# Fitting a minibinder to an AlpA family transcriptional regulator

The surface this binder covers spans helices, strands and loops, with a patch of nonpolar side chains flanked by arginines. It belongs to an AlpA family transcriptional regulator from Rhodanobacteraceae, and its designed partner is a helical minibinder of 81 residues.

Target sequence: MGHFDIPAAQPIRFLKLPEVLHRLGISRSEFFRRAHTIPNWPLPIRMGLRCVVYSSAEVDAYMQDCVAKRDQQRAA

Starting binder sequence: SEAKAIIKREALIIQAAMADGDPETAKLVAKGAEKVVRKLEARGLDDPEDRRALRSFKRLVRAFMANDADEVEEIVDEILQ

Backbone model:
């Protein structure tokens, strides 16, 4: 009989690109430019044929990272 | 391998740009993908699987620039696979 730790539930909302752009406050072009250059940029999720969405958790994590960087600059 | 991880990331970006359908986005993404091809070629891939993956990725970029949605989809499946 085996057991293992059950990971904490993580709420996932799948977002279409227009909502992602709205949350980040950036243009479509800037979104894709950043996808090439920023390692923790939210990546597309394939849900099926030609169905591409984004994780709200990854979008929120990126925004939180930006705030943390600003706060680190103040602590200098 | 690192080369395969880079190629898989770029394949996902291309798929998203193809689904989006915006010509300005397609041009931007194609330029970025071509830079990745040049960087990987300059690195000099020794592993045969990495070289095969790069060859598939170059086919993907060509299909994307030709706006061949069916071919793009097939190659993305192959790369992510």
């Amino acid at each position: 009989m085996g057991h293992f730790d059950i990971p904490a539930a993580q709420p996932i909302r799948f977002l279409k690109l227009p909502e992602v752009l709205h949350r980040l406050g950036i243009s479509r072009s800037e979104f894709f430019r950043r996808a090439h250059t920023i390692p923790n940029w939210p990546l597309p999720i394939r849900m099926g044929l030609r169905c591409v969405v984004y994780s709200s958790a990854e979008v929120d994590a990126y925004m939180q990272d930006c705030v943390a960087k600003r706060d680190q600059q103040r602590a200098a | 391998s690192e080369a395969k991880a880079i190629i898989k990331r770029e394949a996902l970006i291309i798929q998203a740009a193809m689904a989006d359908g915006d010509p300005e986005t397609a041009k931007l993404v194609a330029k970025g993908a071509e830079k990745v091809v040049r960087k990987l070629e300059a690195r000099g891939l020794d592993d045969p699987e990495d070289r095969r993956a790069l060859r598939s990725f170059k086919r993907l970029v060509r299909a994307f620039m030709a706006n061949d949605a069916d071919e793009v989809e097939e190659i993305v499946d192959e790369i992510l696979q």

At the start, binder helix 1 runs past target H36, P44, F32, V52 and R28. Helix 2 lies against target S29, F32 and R33, and helix 4 meets target R46, L49 and R50. All structures and binding effects here are computed, with none measured in a laboratory.

Each step makes its substitutions in the binder, working from the best design so far.

## Step 1

Binder D77, in helix 4, forms a salt bridge with target R46. Claim: after D to T at position 77, predicted binding is about equal to that of the starting design. True or false?

Prediction: True, about equal. Threonine hydrogen bonds to target R46, which may partly replace the charge pair, while binder Q15 loses its own hydrogen bond to that arginine. The starting design stays.

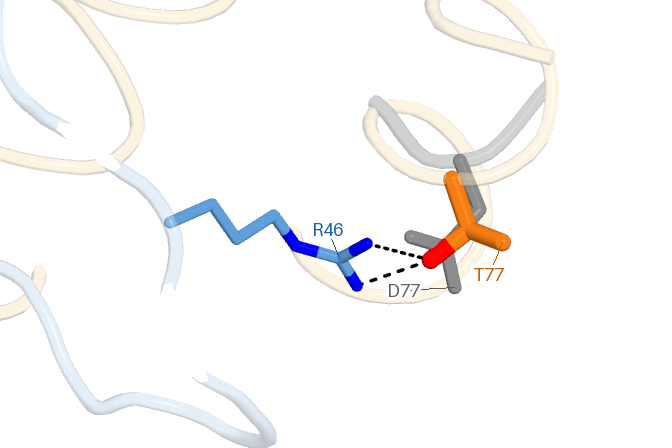
D to T at position 77 beside target R46, with the old side chain gray, the new one orange and the target in blue. These views use one predicted model apiece and draw its polar contacts as dashes; the discussion ignores those that don't recur across predictions.

## Step 2

Binder L28, in helix 2, rests against target S29, F32 and R33. If I introduce L to V at position 28, does predicted binding go down?

Prediction: No, it holds steady. Valine gives up target S29 but still reaches F32 and R33, apparently preserving enough packing, and binder E73 picks up contact with target R50. Leucine stays.

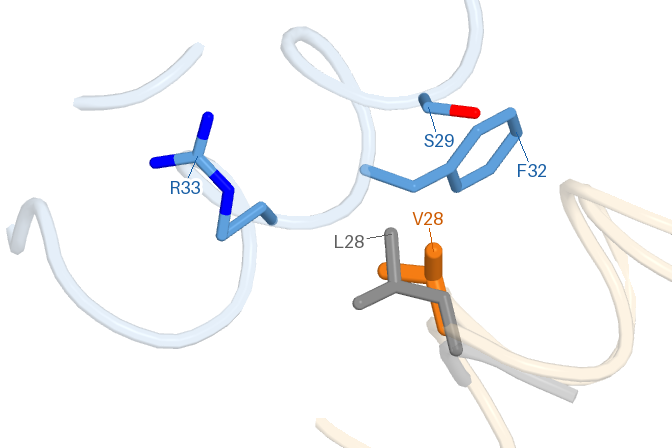
L to V at position 28, with target S29, F32 and R33.

## Step 3

Binder E24, in helix 2, has no lasting contact with the target. Would E to S at position 24 disrupt modelled binding?

Prediction: No, binding looks undisturbed. Serine also finds no regular partner, which suggests a peripheral position. Binder E73 loses contact with target L49 at no evident cost. The substitution is not kept.

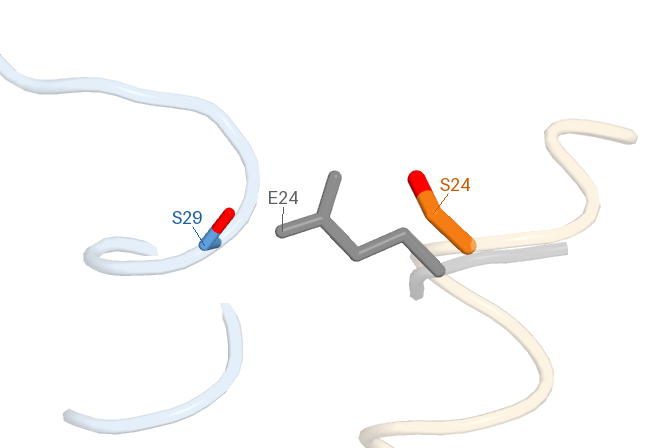
E to S at position 24, with target S29.

## Step 4

Binder D20, in helix 1, lies against target R28 and forms a salt bridge with it. Could D to I at position 20 weaken the predicted interaction?

Prediction: Yes, it likely weakens it. The variant cannot be placed reliably on the target, so its contacts are unknown. Isoleucine cannot pair with arginine's charge, and its branched shape may also fit poorly. Aspartate stays.

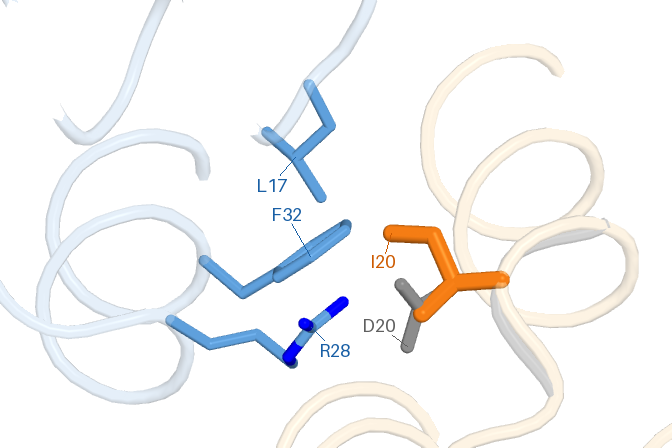
D to I at position 20, laid onto the earlier design's pose, with target L17, R28 and F32.

## Step 5

In helix 4, binder D70 forms a salt bridge with target R50, and binder L80 grazes target R46. Good or bad for predicted binding: D to S at position 70 with L to Q at position 80?

Prediction: Neither good nor bad. Serine only brushes target R50, and glutamine remains at the fringe of target R46. The lost bridge may be worth little, as is common when water competes for the charges. Neither substitution is kept.

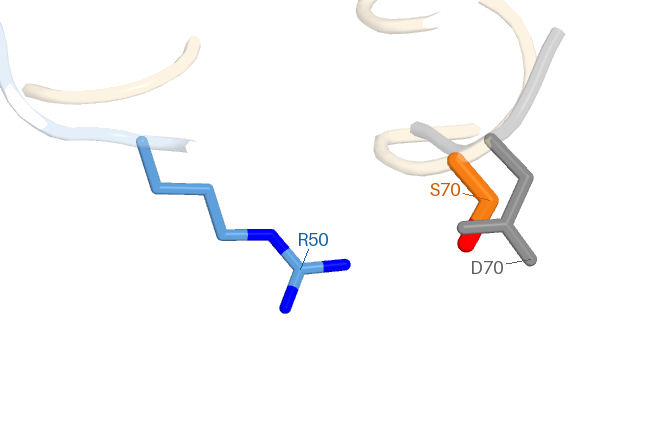
D to S at position 70, with target R50.

## Step 6

Binder D70 therefore still pairs with target R50. Could you check whether D to E at position 70 gives the target a stronger predicted partner than the best design so far?

Prediction: No, an equivalent one. Glutamate keeps the charge but makes only faint contact with target R50, perhaps because it is longer. Meanwhile binder D22 gains a salt bridge to target R28. Aspartate stays.

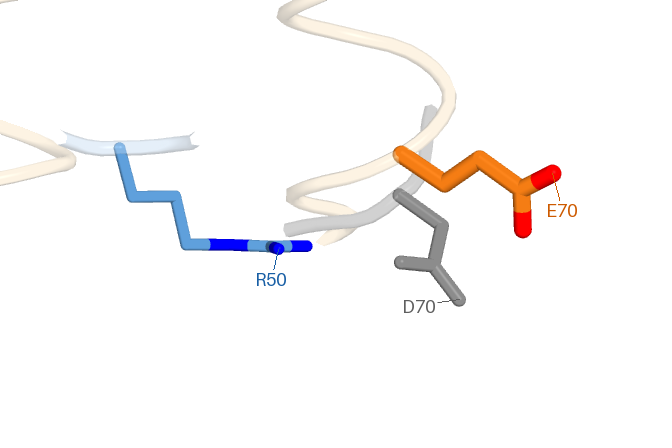
D to E at position 70, with target R50.

## Step 7

Binder E74, in helix 4, makes no consistent target contact. Claim: the variant with E to R at position 74 and the best design so far are expected to bind about equally. True or false?

Prediction: True. Arginine does not engage the target either, so the reversed charge is probably too far away to matter. It is not carried forward.

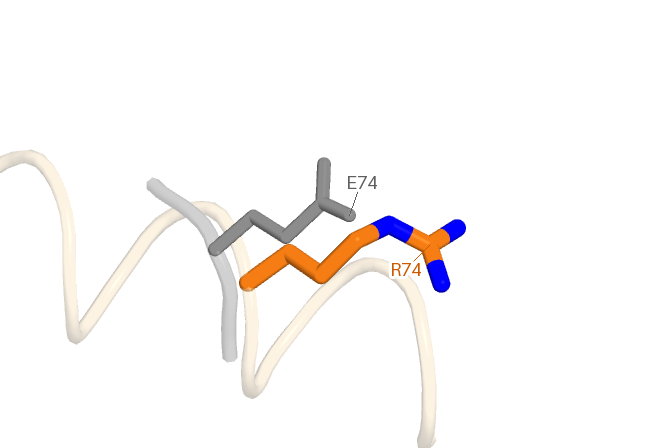
E to R at position 74, with no target residue near enough to draw.

## Step 8

Binder A16, in helix 1, sits against target F32 and P44, while binder E73, in helix 4, leans on target L49. If I introduce A to L at position 16 and E to T at position 73, does computed binding go down?

Prediction: No, it holds steady. Leucine reaches target L17, F32, V52 and Y54, and threonine keeps the contact with L49. Binder I13 gains contact with target F32, and binder Q15 bonds to the backbone of target L49. However, binder R9 loses its hydrogen bonds to the backbone of target A35 and I38, and binder D22 leaves target R28. Gains and losses may cancel, and neither substitution is kept.

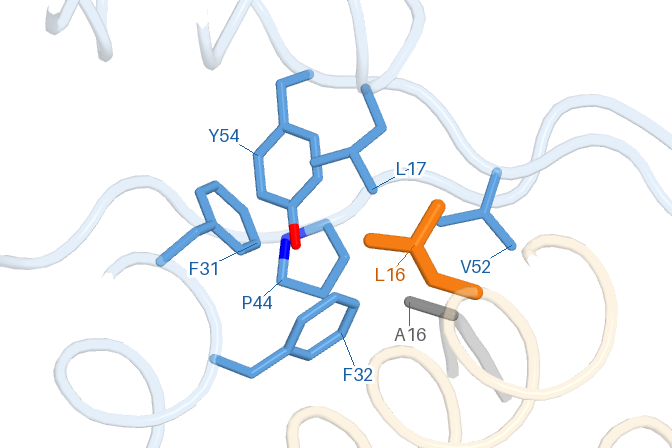
A to L at position 16, with target L17, F31, F32, P44, V52 and Y54.

## Step 9

Binder E10, in helix 1, hydrogen bonds to target H36, and binder L80 skims target R46. Would E to A at position 10 with L to K at position 80 disrupt modelled binding?

Prediction: No, binding looks undisturbed. Alanine hardly reaches target H36, and lysine has no regular partner. Binder Q15 also lets go of target V52 and its bond to R46, and binder A16 loses its packing against target F32. The contacts do not explain why these losses are tolerated. The pair is set aside.

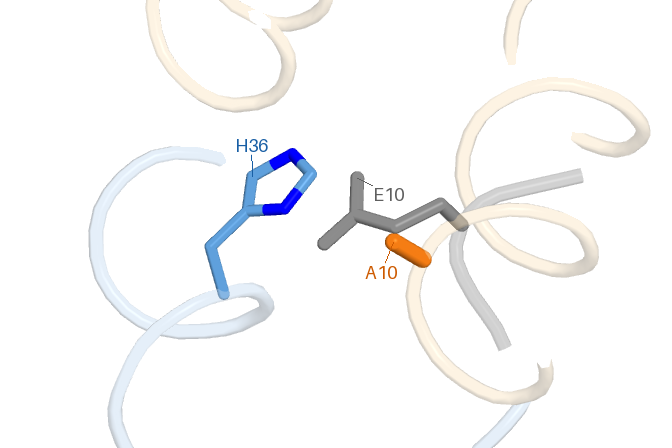
E to A at position 10, with target H36.

## Step 10

Binder E24 has no settled target contact, whereas binder E73 rests on target L49. Could E to I at position 24 with E to S at position 73 weaken the predicted interaction?

Prediction: Unlikely; it should stay similar. Isoleucine just reaches target S29, and serine just reaches target R46. Both positions seem to contribute little, and neither substitution is kept.

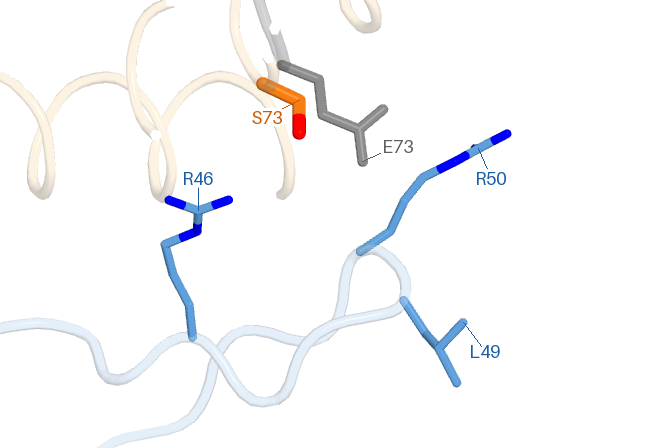
E to S at position 73, with target R46, L49 and R50.

## Step 11

Binder A17, in helix 1, lightly touches target F32. Good or bad for predicted binding: A to L at position 17?

Prediction: Bad. No dependable arrangement of the complex emerges. Leucine often suits an aromatic neighbour, but here there may be room for little more than alanine's methyl group. Alanine stays.

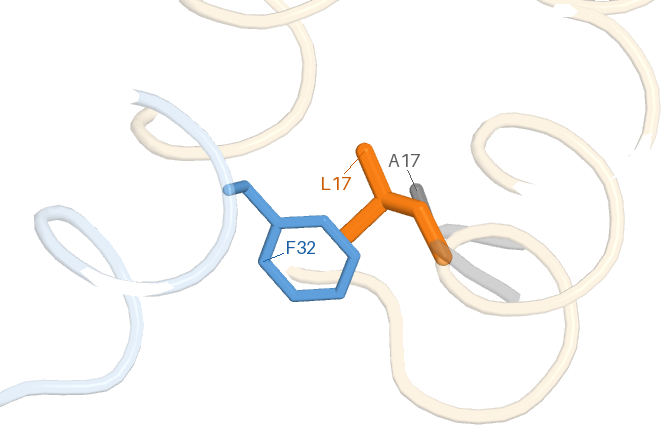
A to L at position 17, with target F32.

## Step 12

Binder D70 pairs with target R50, and binder L80 grazes target R46. Does D to L at position 70 with L to Q at position 80 give the target a stronger predicted partner?

Prediction: No, an equivalent one. Each new side chain makes only glancing contact with its arginine. Position 70 has now accepted polar, acidic and nonpolar replacements, suggesting that its bridge is dispensable. Neither substitution is kept.

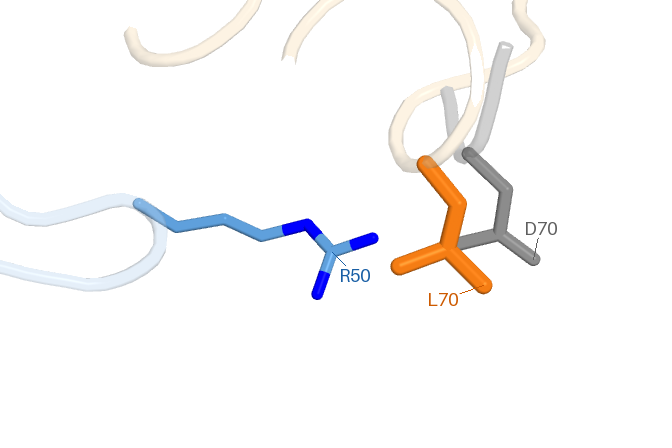
D to L at position 70, with target R50.

## Step 13

Binder L80 still only brushes target R46. Claim: L to Q at position 80, made alone, leaves predicted binding about equal to that of the best design so far. True or false?

Prediction: True. Glutamine's contact with target R46 is just as marginal, so polarity probably matters little here. The starting design remains the best design so far.

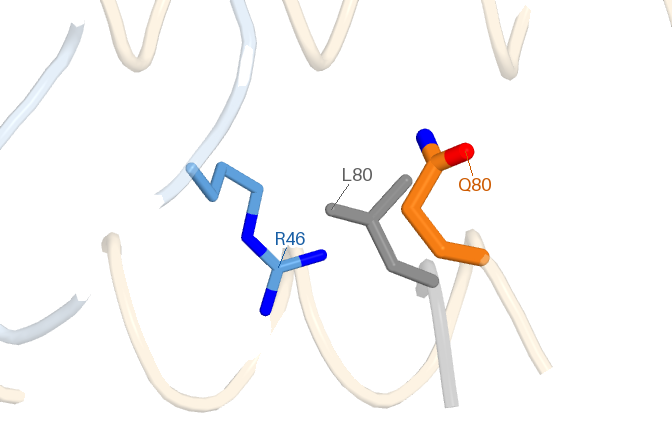
L to Q at position 80, with target R46.

## Step 14

Binder D22, in a loop, lies against target R28, and binder L28 covers target S29, F32 and R33. If I introduce D to R at position 22 and L to I at position 28, does predicted binding go down?

Prediction: No, it goes up, and both substitutions are carried forward. Arginine rests against target R28 despite their like charges, isoleucine meets the same residues as leucine, and binder Q15 loses its hydrogen bond to target R46. Isoleucine's shape may fit better, but the contacts do not explain the gain, and neither substitution can be credited alone.

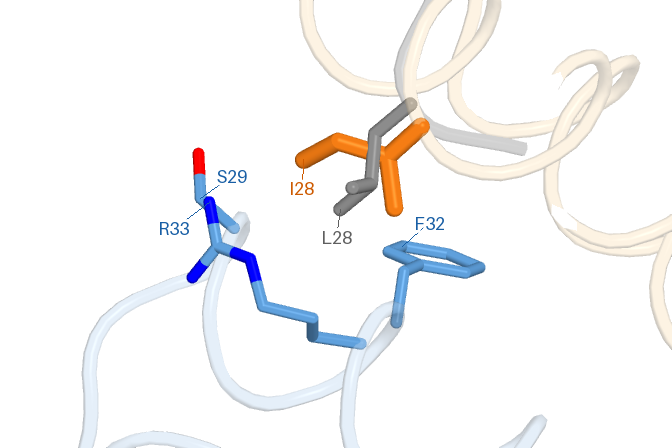
L to I at position 28, with target S29, F32 and R33.

## Step 15

Binder T25, in helix 2, sits against target F32. Would T to Y at position 25 disrupt modelled binding?

Prediction: Yes, binding is severely disrupted. The variant has no trustworthy placement on the target. Tyrosine's large ring probably cannot fit in the space that threonine occupies beside target F32. Threonine stays.

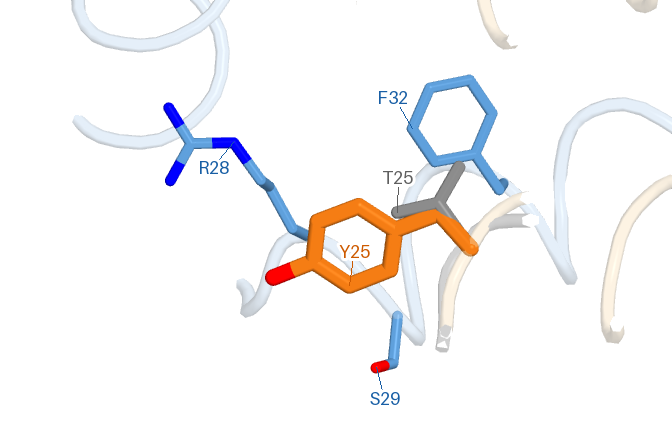
T to Y at position 25, with target R28, S29 and F32.

## Step 16

Binder T25 thus still touches target F32. Could T to S at position 25 weaken the predicted interaction?

Prediction: Unlikely; it should strengthen it, and serine joins the best design so far. Serine keeps the contact with target F32, while target R46 gains a hydrogen bond from binder Q15 and packing from binder V76. Dropping a methyl group may ease a tight fit, which agrees with the tyrosine result.

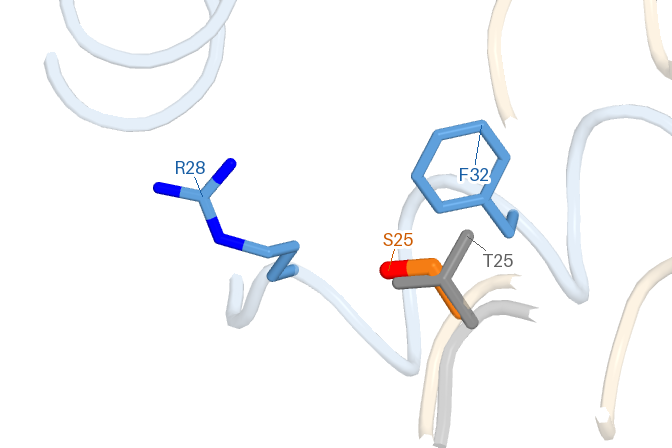
T to S at position 25, with target R28 and F32.

## Step 17

In the best design so far, binder A16 rests on target P44. Good or bad for predicted binding: A to G at position 16?

Prediction: Good, by a large margin, and glycine is kept. It only skims target F32, P44, V52 and Y54, but binder D20 now reaches target L17. Binder Q15 loses its contacts with target R46 and V52, and binder V76 leaves target R46.

Removing the side chain may let helix 1 settle differently, outweighing glycine's usual cost to a helix. Size alone is not the explanation, since leucine was tolerated here in step 8, albeit in an earlier design and with another substitution.

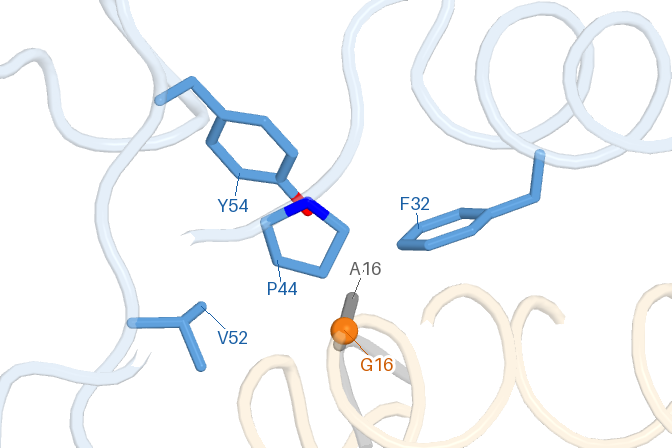
A to G at position 16, with target F32, P44, V52 and Y54.

## Step 18

Binder V29, in helix 2, presses against target F32. Could you check whether V to A at position 29 gives the target a stronger predicted partner?

Prediction: No, a weaker one. Alanine loses target F32 and only grazes H36, while binder E73 gains packing against target R46. Valine's nonpolar bulk probably helps cover the phenylalanine ring, and valine stays.

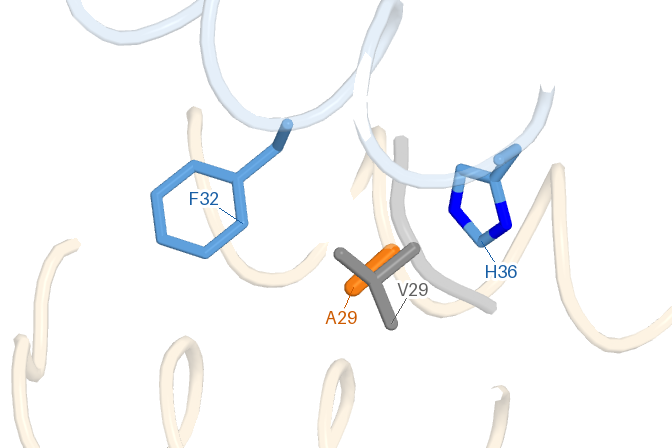
V to A at position 29, with target F32 and H36.

## What this target wants from a binder

The best design overall comes from step 17 and is predicted to bind far better than the start. It carries A to G at position 16, D to R at position 22, T to S at position 25 and L to I at position 28.

Final binder sequence: SEAKAIIKREALIIQGAMADGRPESAKIVAKGAEKVVRKLEARGLDDPEDRRALRSFKRLVRAFMANDADEVEEIVDEILQ

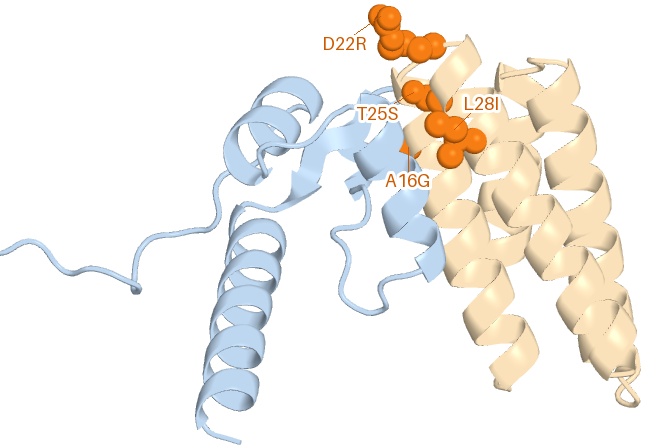
The final complex, with the target pale blue, the binder pale orange and the side chains that differ from the start as orange spheres.

Above all, the predictions favor a close fit around target F32. That means small binder residues at positions 16, 17 and 25 (glycine, alanine and serine), alongside branched nonpolar ones at 28 and 29. They also favor aspartate over isoleucine at binder position 20, where it pairs with target R28 and touches L17 and F32. Binder R22 and I28 are supported only as a pair.

Along the rest of helix 1, binder R9 hydrogen bonds to the backbone of target A35, I38 and P39. Nonpolar binder L12, I13 and A19 cover target P44, A35, H36 and V52. These binder positions are never varied, so their value is inferred from the modelled structure alone.

Binder helix 4 offers acidic side chains to target R46 and R50, yet every substitution tried there leaves predicted binding similar, as do those at binder positions 10 and 24. The changes that the predictions advise against are bulk at 17 or 25, a nonpolar replacement for the acid at 20, and trimming the valine at 29.